Engineer: The target is a DUF538 domain-containing protein from Mesangiospermae: MSTARTIERQREGAEIYRGEEICRKMSMELLEKVHLPRGLLLLPDLEEVGYKQSTGFVWLKQKKRADHYFREIRHLVSYAPEVTAFVENRRMKKIAGVKTKEMLIWVTLSDMYIEDPASGKITFKTPAGLSRSYPVSAFEPEQAEEEAEKNEKEQQQTN

The starting minibinder is: NDENYSVEELQAMFDALEKSVNEGDSAEEIMRKMQTLIRLLGRIERKLDRLFDQEPSEDNEKQIRQVIKIMVQANDLLDLLMKMLAAQ

Modelled complex:
């Protein structure tokens, strides 16, 4: 089943927001509500965000694929035009549309969670069960916003 | 390889490789260019590691941003080459 068909099934009864500024605000508020770092989903050109509280299903739509380099963890992450997941307290499950570059290949991220809030660590898993943990600080809004702002500046300087 | 290439040298290596890619390249040619690109990505990663280990400075931060941009460009080219190979 395609991502688009999955989103269509979930739209009834969902909160749906449109517009870049509102979508960004609502996605950050959702992450705060479930006790996840607000910088996990700072996509640059969000067109729509949907959240169905009864199932925990969330979707984010943007015009095109966006890549982001998280400096503290030294990883390039790709966000598809449509990103979906099921959210619960300190966890995202069945993530679709998010990949990280490992060596030479894009690897799908299927889950992320904070097992122990006191640890300061967030864990990411692949469908194959491989996992890695990183400081939650790498995904705080200040870090992600600074990186996005600097990337925009660099794009303007590369004539 | 332990060479400490400048940002300008890394950009030039990427630009030359990107320019060499042709729509009519054979699978063998595509694979050779992918191999060259993989080696360049290794150099880019080592450069970033060195820059992250240096003392913070305005110049250091500028170089980091420039090298990250080259890394993104190189990954985009690798994606293109993989698609071209799959179309063979």
């Amino acid at each position: 089943m395609s991502t688009a068909r999955t989103i269509e099934r979930q739209r009834e009864g969902a909160e749906i927001y449109r517009g870049e500024e509102i979508c960004r605000k609502m996605s950050m508020e959702l992450l705060e509500k479930v006790h996840l770092p607000r910088g996990l989903l700072l996509l640059p050109d969000l067109e729509e965000v949907g959240y169905k509280q009864s199932t925990g299903f969330v979707w984010l739509k943007q015009k095109k694929r966006a890549d982001h380099y998280f400096r503290e963890i030294r990883h390039l992450v790709s966000y598809a035009p449509e990103v979906t997941a099921f959210v619960e307290n300190r966890r995202m499950k069945k993530i679709a549309g998010v990949k990280t570059k490992e060596m030479l290949i894009w690897v799908t991220l299927s889950d992320m969670y904070i097992e122990d809030p006191a640890s300061g660590k967030i864990t990411f898993k692949t469908p194959a069960g491989l996992s890695r943990s990183y400081p939650v600080s790498a995904f705080e809004p200040e870090q992600a916003e600074e990186e996005a702002e600097k990337n925009e500046k660099e794009q303007q300087q590369t004539n | 390889n332990d060479e400490n290439y400048s940002v300008e040298e890394l950009q030039a290596m990427f630009d030359a490789l990107e320019k060499s890619v042709n729509e009519g390249d054979s699978a063998e040619e595509i694979m050779r260019k992918m191999q060259t690109l993989i080696r360049l990505l290794g150099r880019i990663e080592r450069k970033l590691d060195r820059l992250f280990d240096q003392e913070p400075s305005e110049d250091n931060e500028k170089q980091i941003r420039q090298v990250i941009k080259i890394m993104v460009q190189a990954n985009d080219l690798l994606d293109l080459l993989m698609k071209m190979l799959a179309a063979q």

Analyst: All structures and binding effects discussed here are computed, not measured.

Engineer: What would you expect from p.Asp53Gly + p.Arg65Met, in binder helices 2 and 3?

Analyst: The starting design has no reliable placement on the target, so the original contacts are unknown. Expect roughly unchanged binding. The variant cannot be placed reliably either, and we keep the starting design.

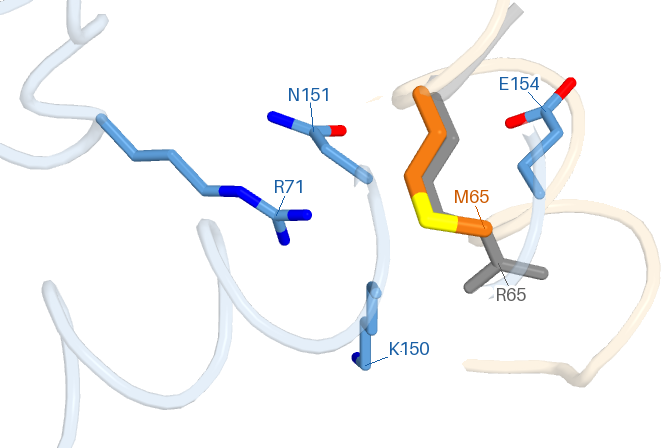
Mutation p.Arg65Met is shown with the old side chain gray, the new one orange, and target Arg71, Lys150, Asn151 and Glu154 blue. Throughout, dashed lines are the polar contacts of just the one model drawn; the description keeps to bonds found in a majority of the models.

Engineer: Is p.Val72Phe, in helix 3, a gain or a loss?

Analyst: A predicted wash, so it is not kept. How the binder sits remains uncertain.

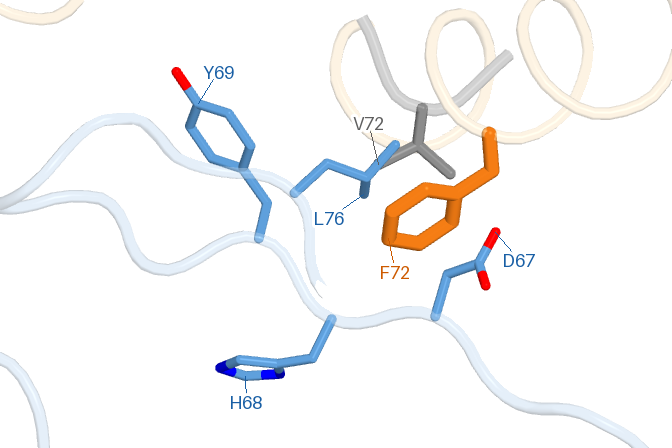
Mutation p.Val72Phe is shown with target Asp67, His68, Tyr69 and Leu76.

Engineer: Does p.Leu48Pro + p.Asp49Leu, in helix 2, beat the starting design?

Analyst: No, it is predicted to bind more poorly. Proline may disrupt the helix, but neither mutation is isolated, and there are no dependable contacts to consult.

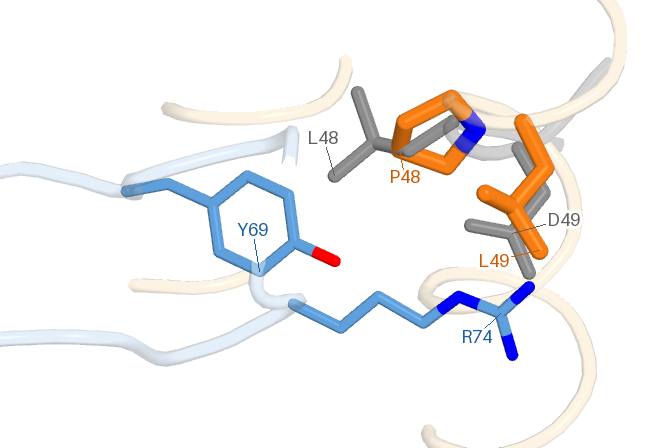
Mutations p.Leu48Pro + p.Asp49Leu appear with target Tyr69 and Arg74, the old binder overlaid on the new pose.

Engineer: Is the effect of p.Ile38Val + p.Asn75Glu, in helices 2 and 3, positive, negative or null?

Analyst: Negative for predicted affinity. Neither design docks convincingly, so contacts cannot say why.

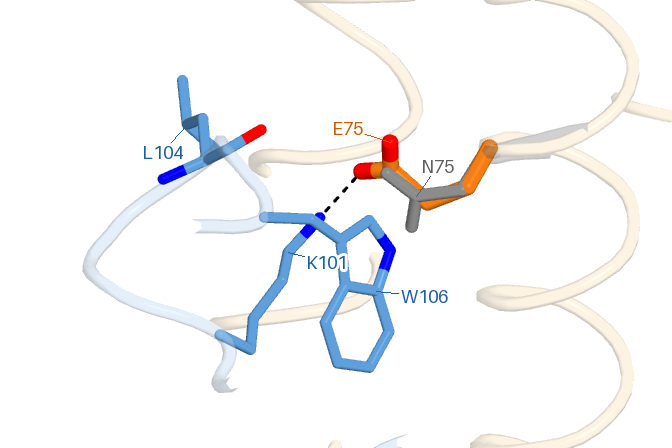
Mutation p.Asn75Glu appears with target Lys101, Leu104 and Trp106, the old binder overlaid on the new pose.

Engineer: Identify the impact of p.Asn75Thr alone.

Analyst: Predicted binding strength increases greatly, making this the best design so far. The binder now has a credible pose, with its Thr75 against target Lys101 and Trp106. Threonine's methyl group probably suits the lysine stem and indole ring better than the polar ends of asparagine or glutamate.

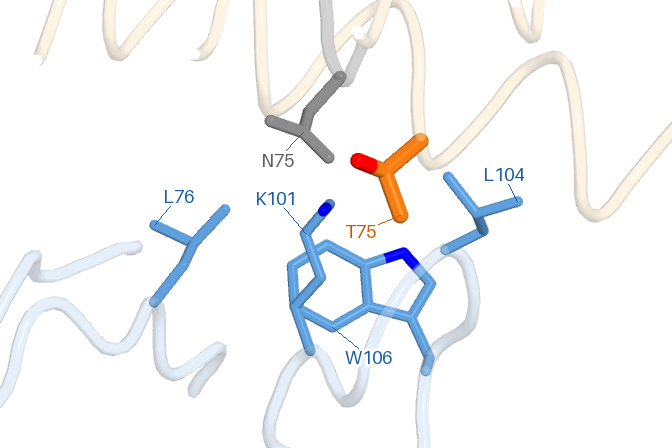
Mutation p.Asn75Thr is shown with target Leu76, Lys101, Leu104 and Trp106.

Engineer: Binder Phe52, in helix 2, rests against target Tyr69, Arg71 and Arg74. What would you expect from p.Phe52Trp?

Analyst: Expect weaker binding. Tryptophan keeps target Tyr69 and Arg71 but loses Arg74, and binder Glu61 loses its salt bridge to target Arg71. The larger ring may crowd the arginines.

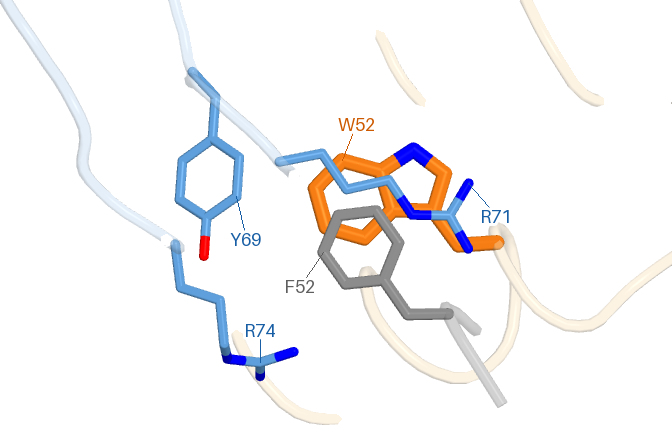
Mutation p.Phe52Trp is shown with target Tyr69, Arg71 and Arg74.

Engineer: In helix 3, binder Val72 touches target Asp67 and Leu76, while binder Asp76 forms a salt bridge with target Arg65 and a hydrogen bond to target Trp106. Is p.Val72Met + p.Asp76Tyr a gain or a loss?

Analyst: A large predicted loss, leaving no trustworthy pose. Added bulk, the missing negative charge, or both could be responsible.

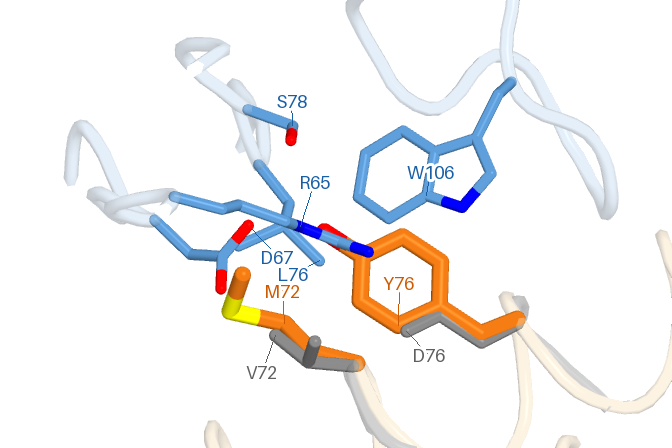
Variant p.Val72Met + p.Asp76Tyr is overlaid on the earlier pose, with target Arg65, Asp67, Leu76 and Trp106.

Engineer: Binder Asp49, in helix 2, forms a salt bridge with target Arg74. Does p.Asp49Glu improve on the best design so far?

Analyst: No, they are predicted to be on par, and aspartate stays. Glutamate preserves the bridge, suggesting either acid can serve, although binder Leu41 loses contact with target Leu104.

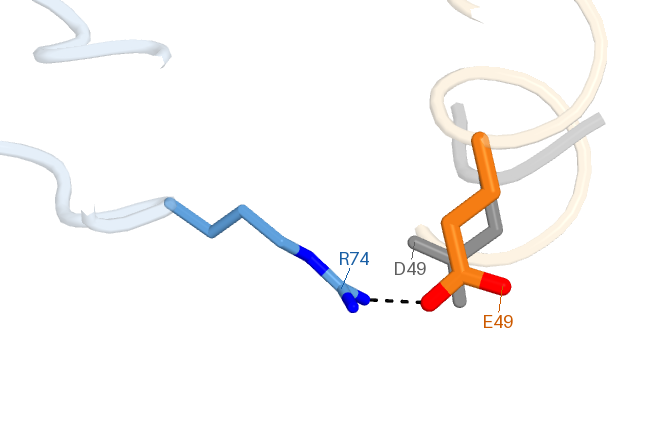
Mutation p.Asp49Glu is shown with target Arg74.

Engineer: In helix 3, binder Thr75 meets target Lys101 and Trp106, and binder Leu78 meets target Leu104. Is p.Thr75Ser + p.Leu78Met positive, negative or null?

Analyst: Negative, by prediction. Serine keeps both partners, but methionine only grazes target Leu104, and binder Met71 loses target Lys101. Looser nonpolar packing is a plausible cause, through either mutation.

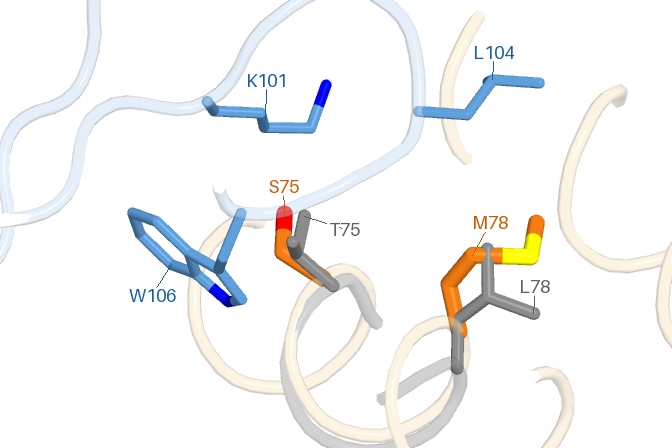
Mutations p.Thr75Ser + p.Leu78Met are shown with target Lys101, Leu104 and Trp106.

Engineer: Return to binder Asp49 and its bridge to target Arg74. What is the impact of p.Asp49Gln?

Analyst: Computed binding strength decreases. Glutamine lies against that arginine and hydrogen-bonds to it, but is neutral. Since glutamate is tolerated, charge seems to matter more than length.

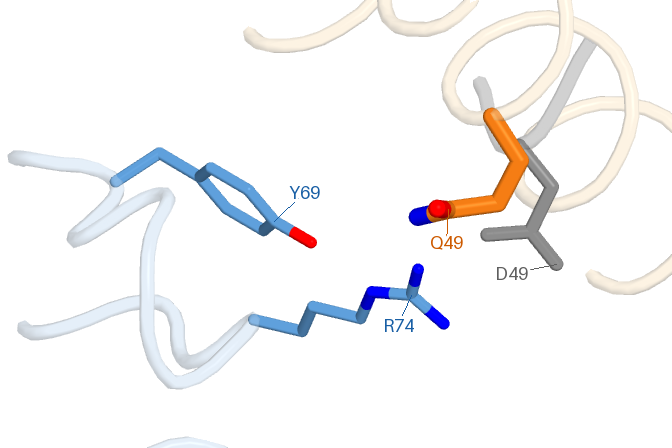
Mutation p.Asp49Gln is shown with target Tyr69 and Arg74.

Engineer: What would you expect from p.Phe52Leu, replacing the ring that touches target Tyr69, Arg71 and Arg74?

Analyst: Expect stronger binding. Leucine keeps all three partners, and binder Ile64 now reaches target Arg71. With tryptophan worse and leucine better, a smaller hydrophobic group apparently fits more comfortably. Leu52 joins Thr75 in the best design so far.

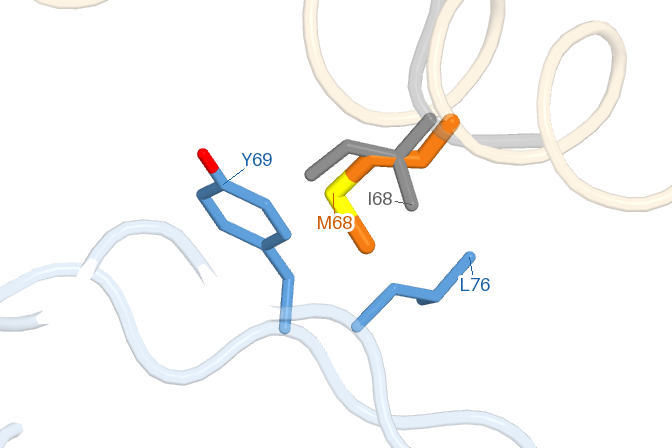
Mutation p.Ile68Met is shown with target Tyr69 and Leu76.

Engineer: What about p.Ile68Met, in helix 3, where binder Ile68 touches target Tyr69? Is it a gain or a loss?

Analyst: That variant comes just before p.Phe52Leu, so it is compared with the design carrying only p.Asn75Thr. It is a large predicted loss, and the pose becomes uncertain. Branched isoleucine may support the tyrosine ring better than flexible methionine. We continue with binder Ile68, Leu52 and Thr75.

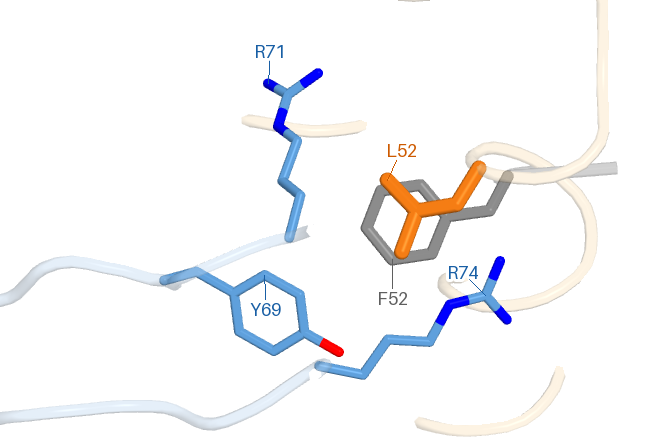
Mutation p.Phe52Leu is shown with target Tyr69, Arg71 and Arg74.

Engineer: Binder Leu48, in helix 2, also touches target Tyr69. Does p.Leu48Phe make a better binder?

Analyst: No, a poorer one is predicted. Phenylalanine still meets the tyrosine, but binder Leu52 loses target Arg71 and Arg74, and binder Ile64 loses target Arg71. The ring probably displaces its neighbors.

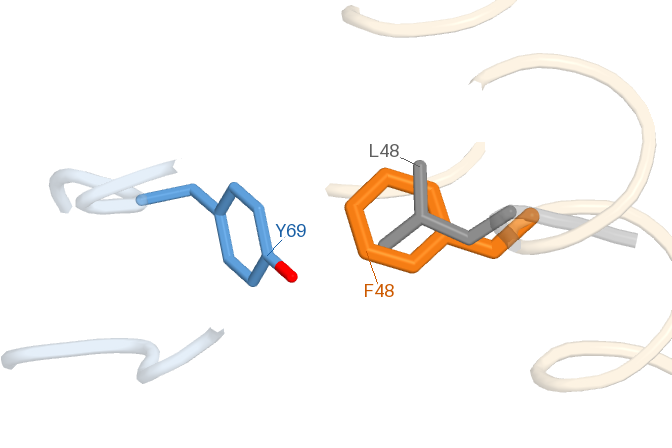
Mutation p.Leu48Phe is shown with target Tyr69.

Engineer: Binder Val72 sits against target Asp67 and Leu76. Is p.Val72Arg positive, negative or null?

Analyst: Strongly negative for predicted affinity, with no reliable docking left. Although arginine could in principle pair with target Asp67, it is probably too long for this spot and may be repelled by target Arg65.

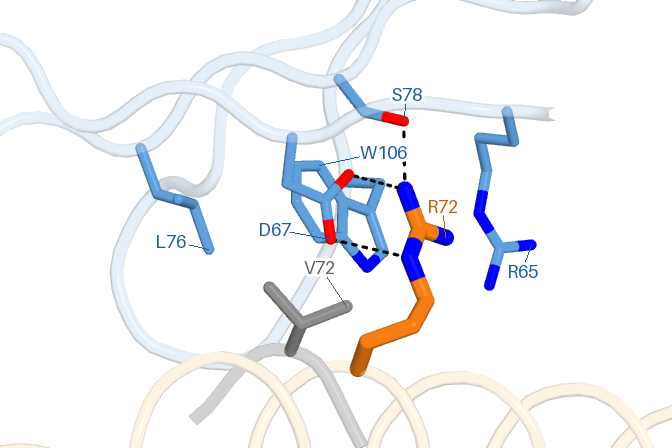
Mutation p.Val72Arg is shown with target Arg65, Asp67, Leu76 and Trp106.

Engineer: Binder Leu48 contacts target Tyr69, and binder Asp76 links target Arg65 and Trp106. Identify the impact of p.Leu48Met + p.Asp76Met.

Analyst: Modelled binding strength falls sharply, and the binder shifts. Its Met48 keeps target Tyr69, but its Met76 finds no lasting partner. Binder Met71 trades target Lys101 for Tyr69, binder Leu41 leaves target Leu104, and binder Glu45 loses its salt bridge to target Lys101. Losing the aspartate may unseat the binder, though that mutation is not isolated.

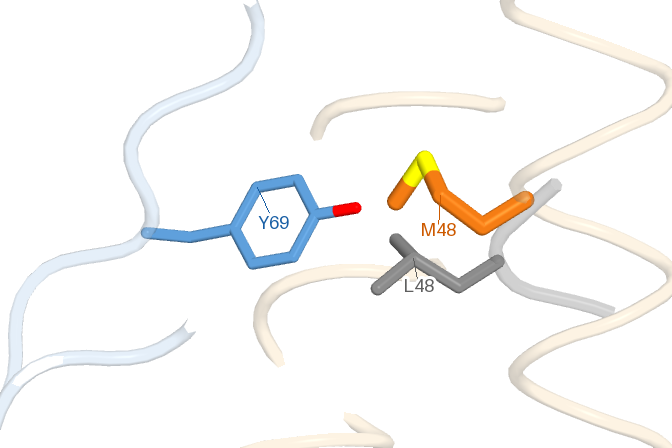
Mutation p.Leu48Met is shown with target Tyr69.

Engineer: The binder's own Arg65, in helix 3, has no consistent target partner. What would you expect from p.Arg65Asp?

Analyst: Expect roughly unchanged binding, so arginine stays. Aspartate only brushes target Arg71, probably too lightly to matter.

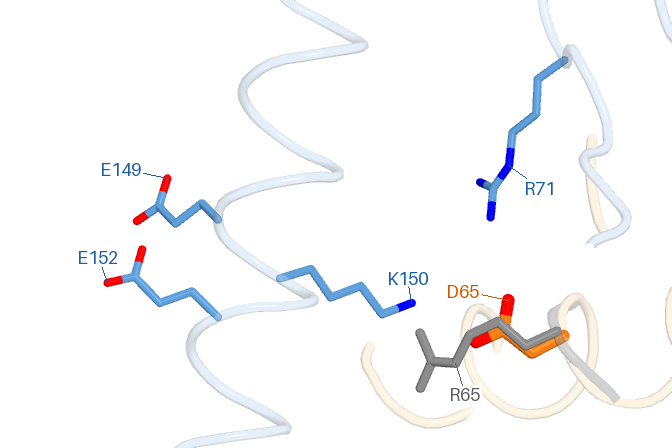
Mutation p.Arg65Asp is shown with target Arg71, Glu149, Lys150 and Glu152.

Engineer: Binder Ile38, in helix 2, leans on target Leu104. Is p.Ile38Val + p.Arg65Pro, which also replaces that unpartnered arginine, a gain or a loss?

Analyst: A predicted gain, and both mutations are kept. Valine still meets target Leu104, and proline makes no persistent target contact. The contacts do not explain the gain, and neither mutation can take sole credit.

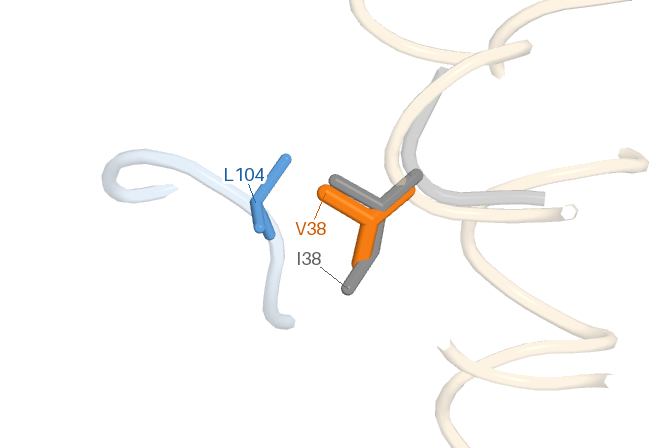
Mutation p.Ile38Val is shown with target Leu104.

Engineer: Binder Asp79, in helix 3, just skims target Trp106. Does p.Asp79Ser beat the best design so far?

Analyst: No, predicted binding is on par, and aspartate stays. Serine's contact is similarly faint, suggesting a peripheral position.

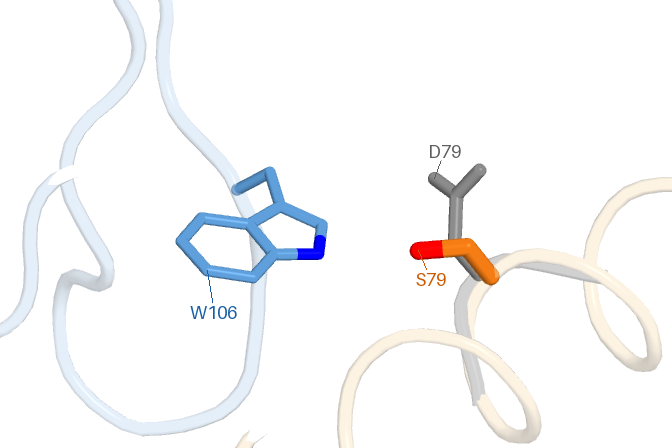
Mutation p.Asp79Ser is shown with target Trp106.

Engineer: Which design is best overall?

Analyst: The one carrying p.Ile38Val + p.Phe52Leu + p.Arg65Pro + p.Asn75Thr. It has a confidently modelled interface and is predicted to bind far better than the start: NDENYSVEELQAMFDALEKSVNEGDSAEEIMRKMQTLVRLLGRIERKLDRLLDQEPSEDNEKQIPQVIKIMVQATDLLDLLMKMLAAQ

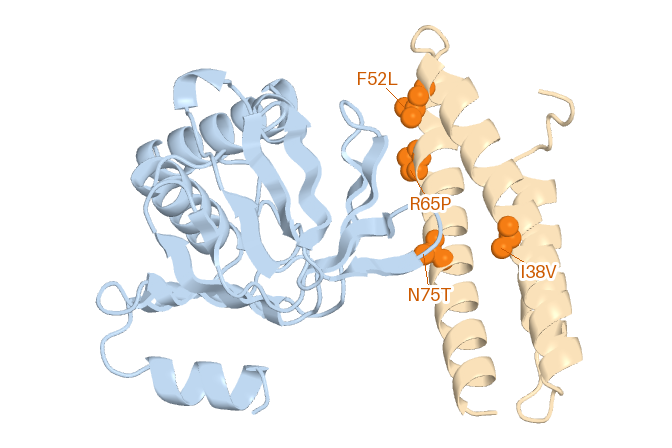
The final complex shows the target in pale blue and the binder in pale orange, with side chains changed from the start as orange spheres.

Engineer: What does this target want from a binder?

Analyst: The predictions favor two helices laying modestly sized, mostly nonpolar side chains across its strands and loops. Binder Leu48, Leu52 and Ile68 surround target Tyr69, binder Met71 and Val72 cover target Leu76, and binder Val38, Leu41 and Leu78 hold target Leu104. Binder Thr75, the decisive single change, nestles against target Lys101, Ile105 and Trp106.

They also favor acids facing the target's arginines: binder Asp49 and Asp53 for target Arg74, binder Glu61 for target Arg71, and binder Asp76 for target Arg65.

On the binder, they disfavor aromatic rings at 48 and 52, methionine at 68, arginine at 72 and a neutral replacement at 49. Replacing Asp76, or changing Thr75 and Leu78 together, also looks risky, though that evidence comes only from paired mutations.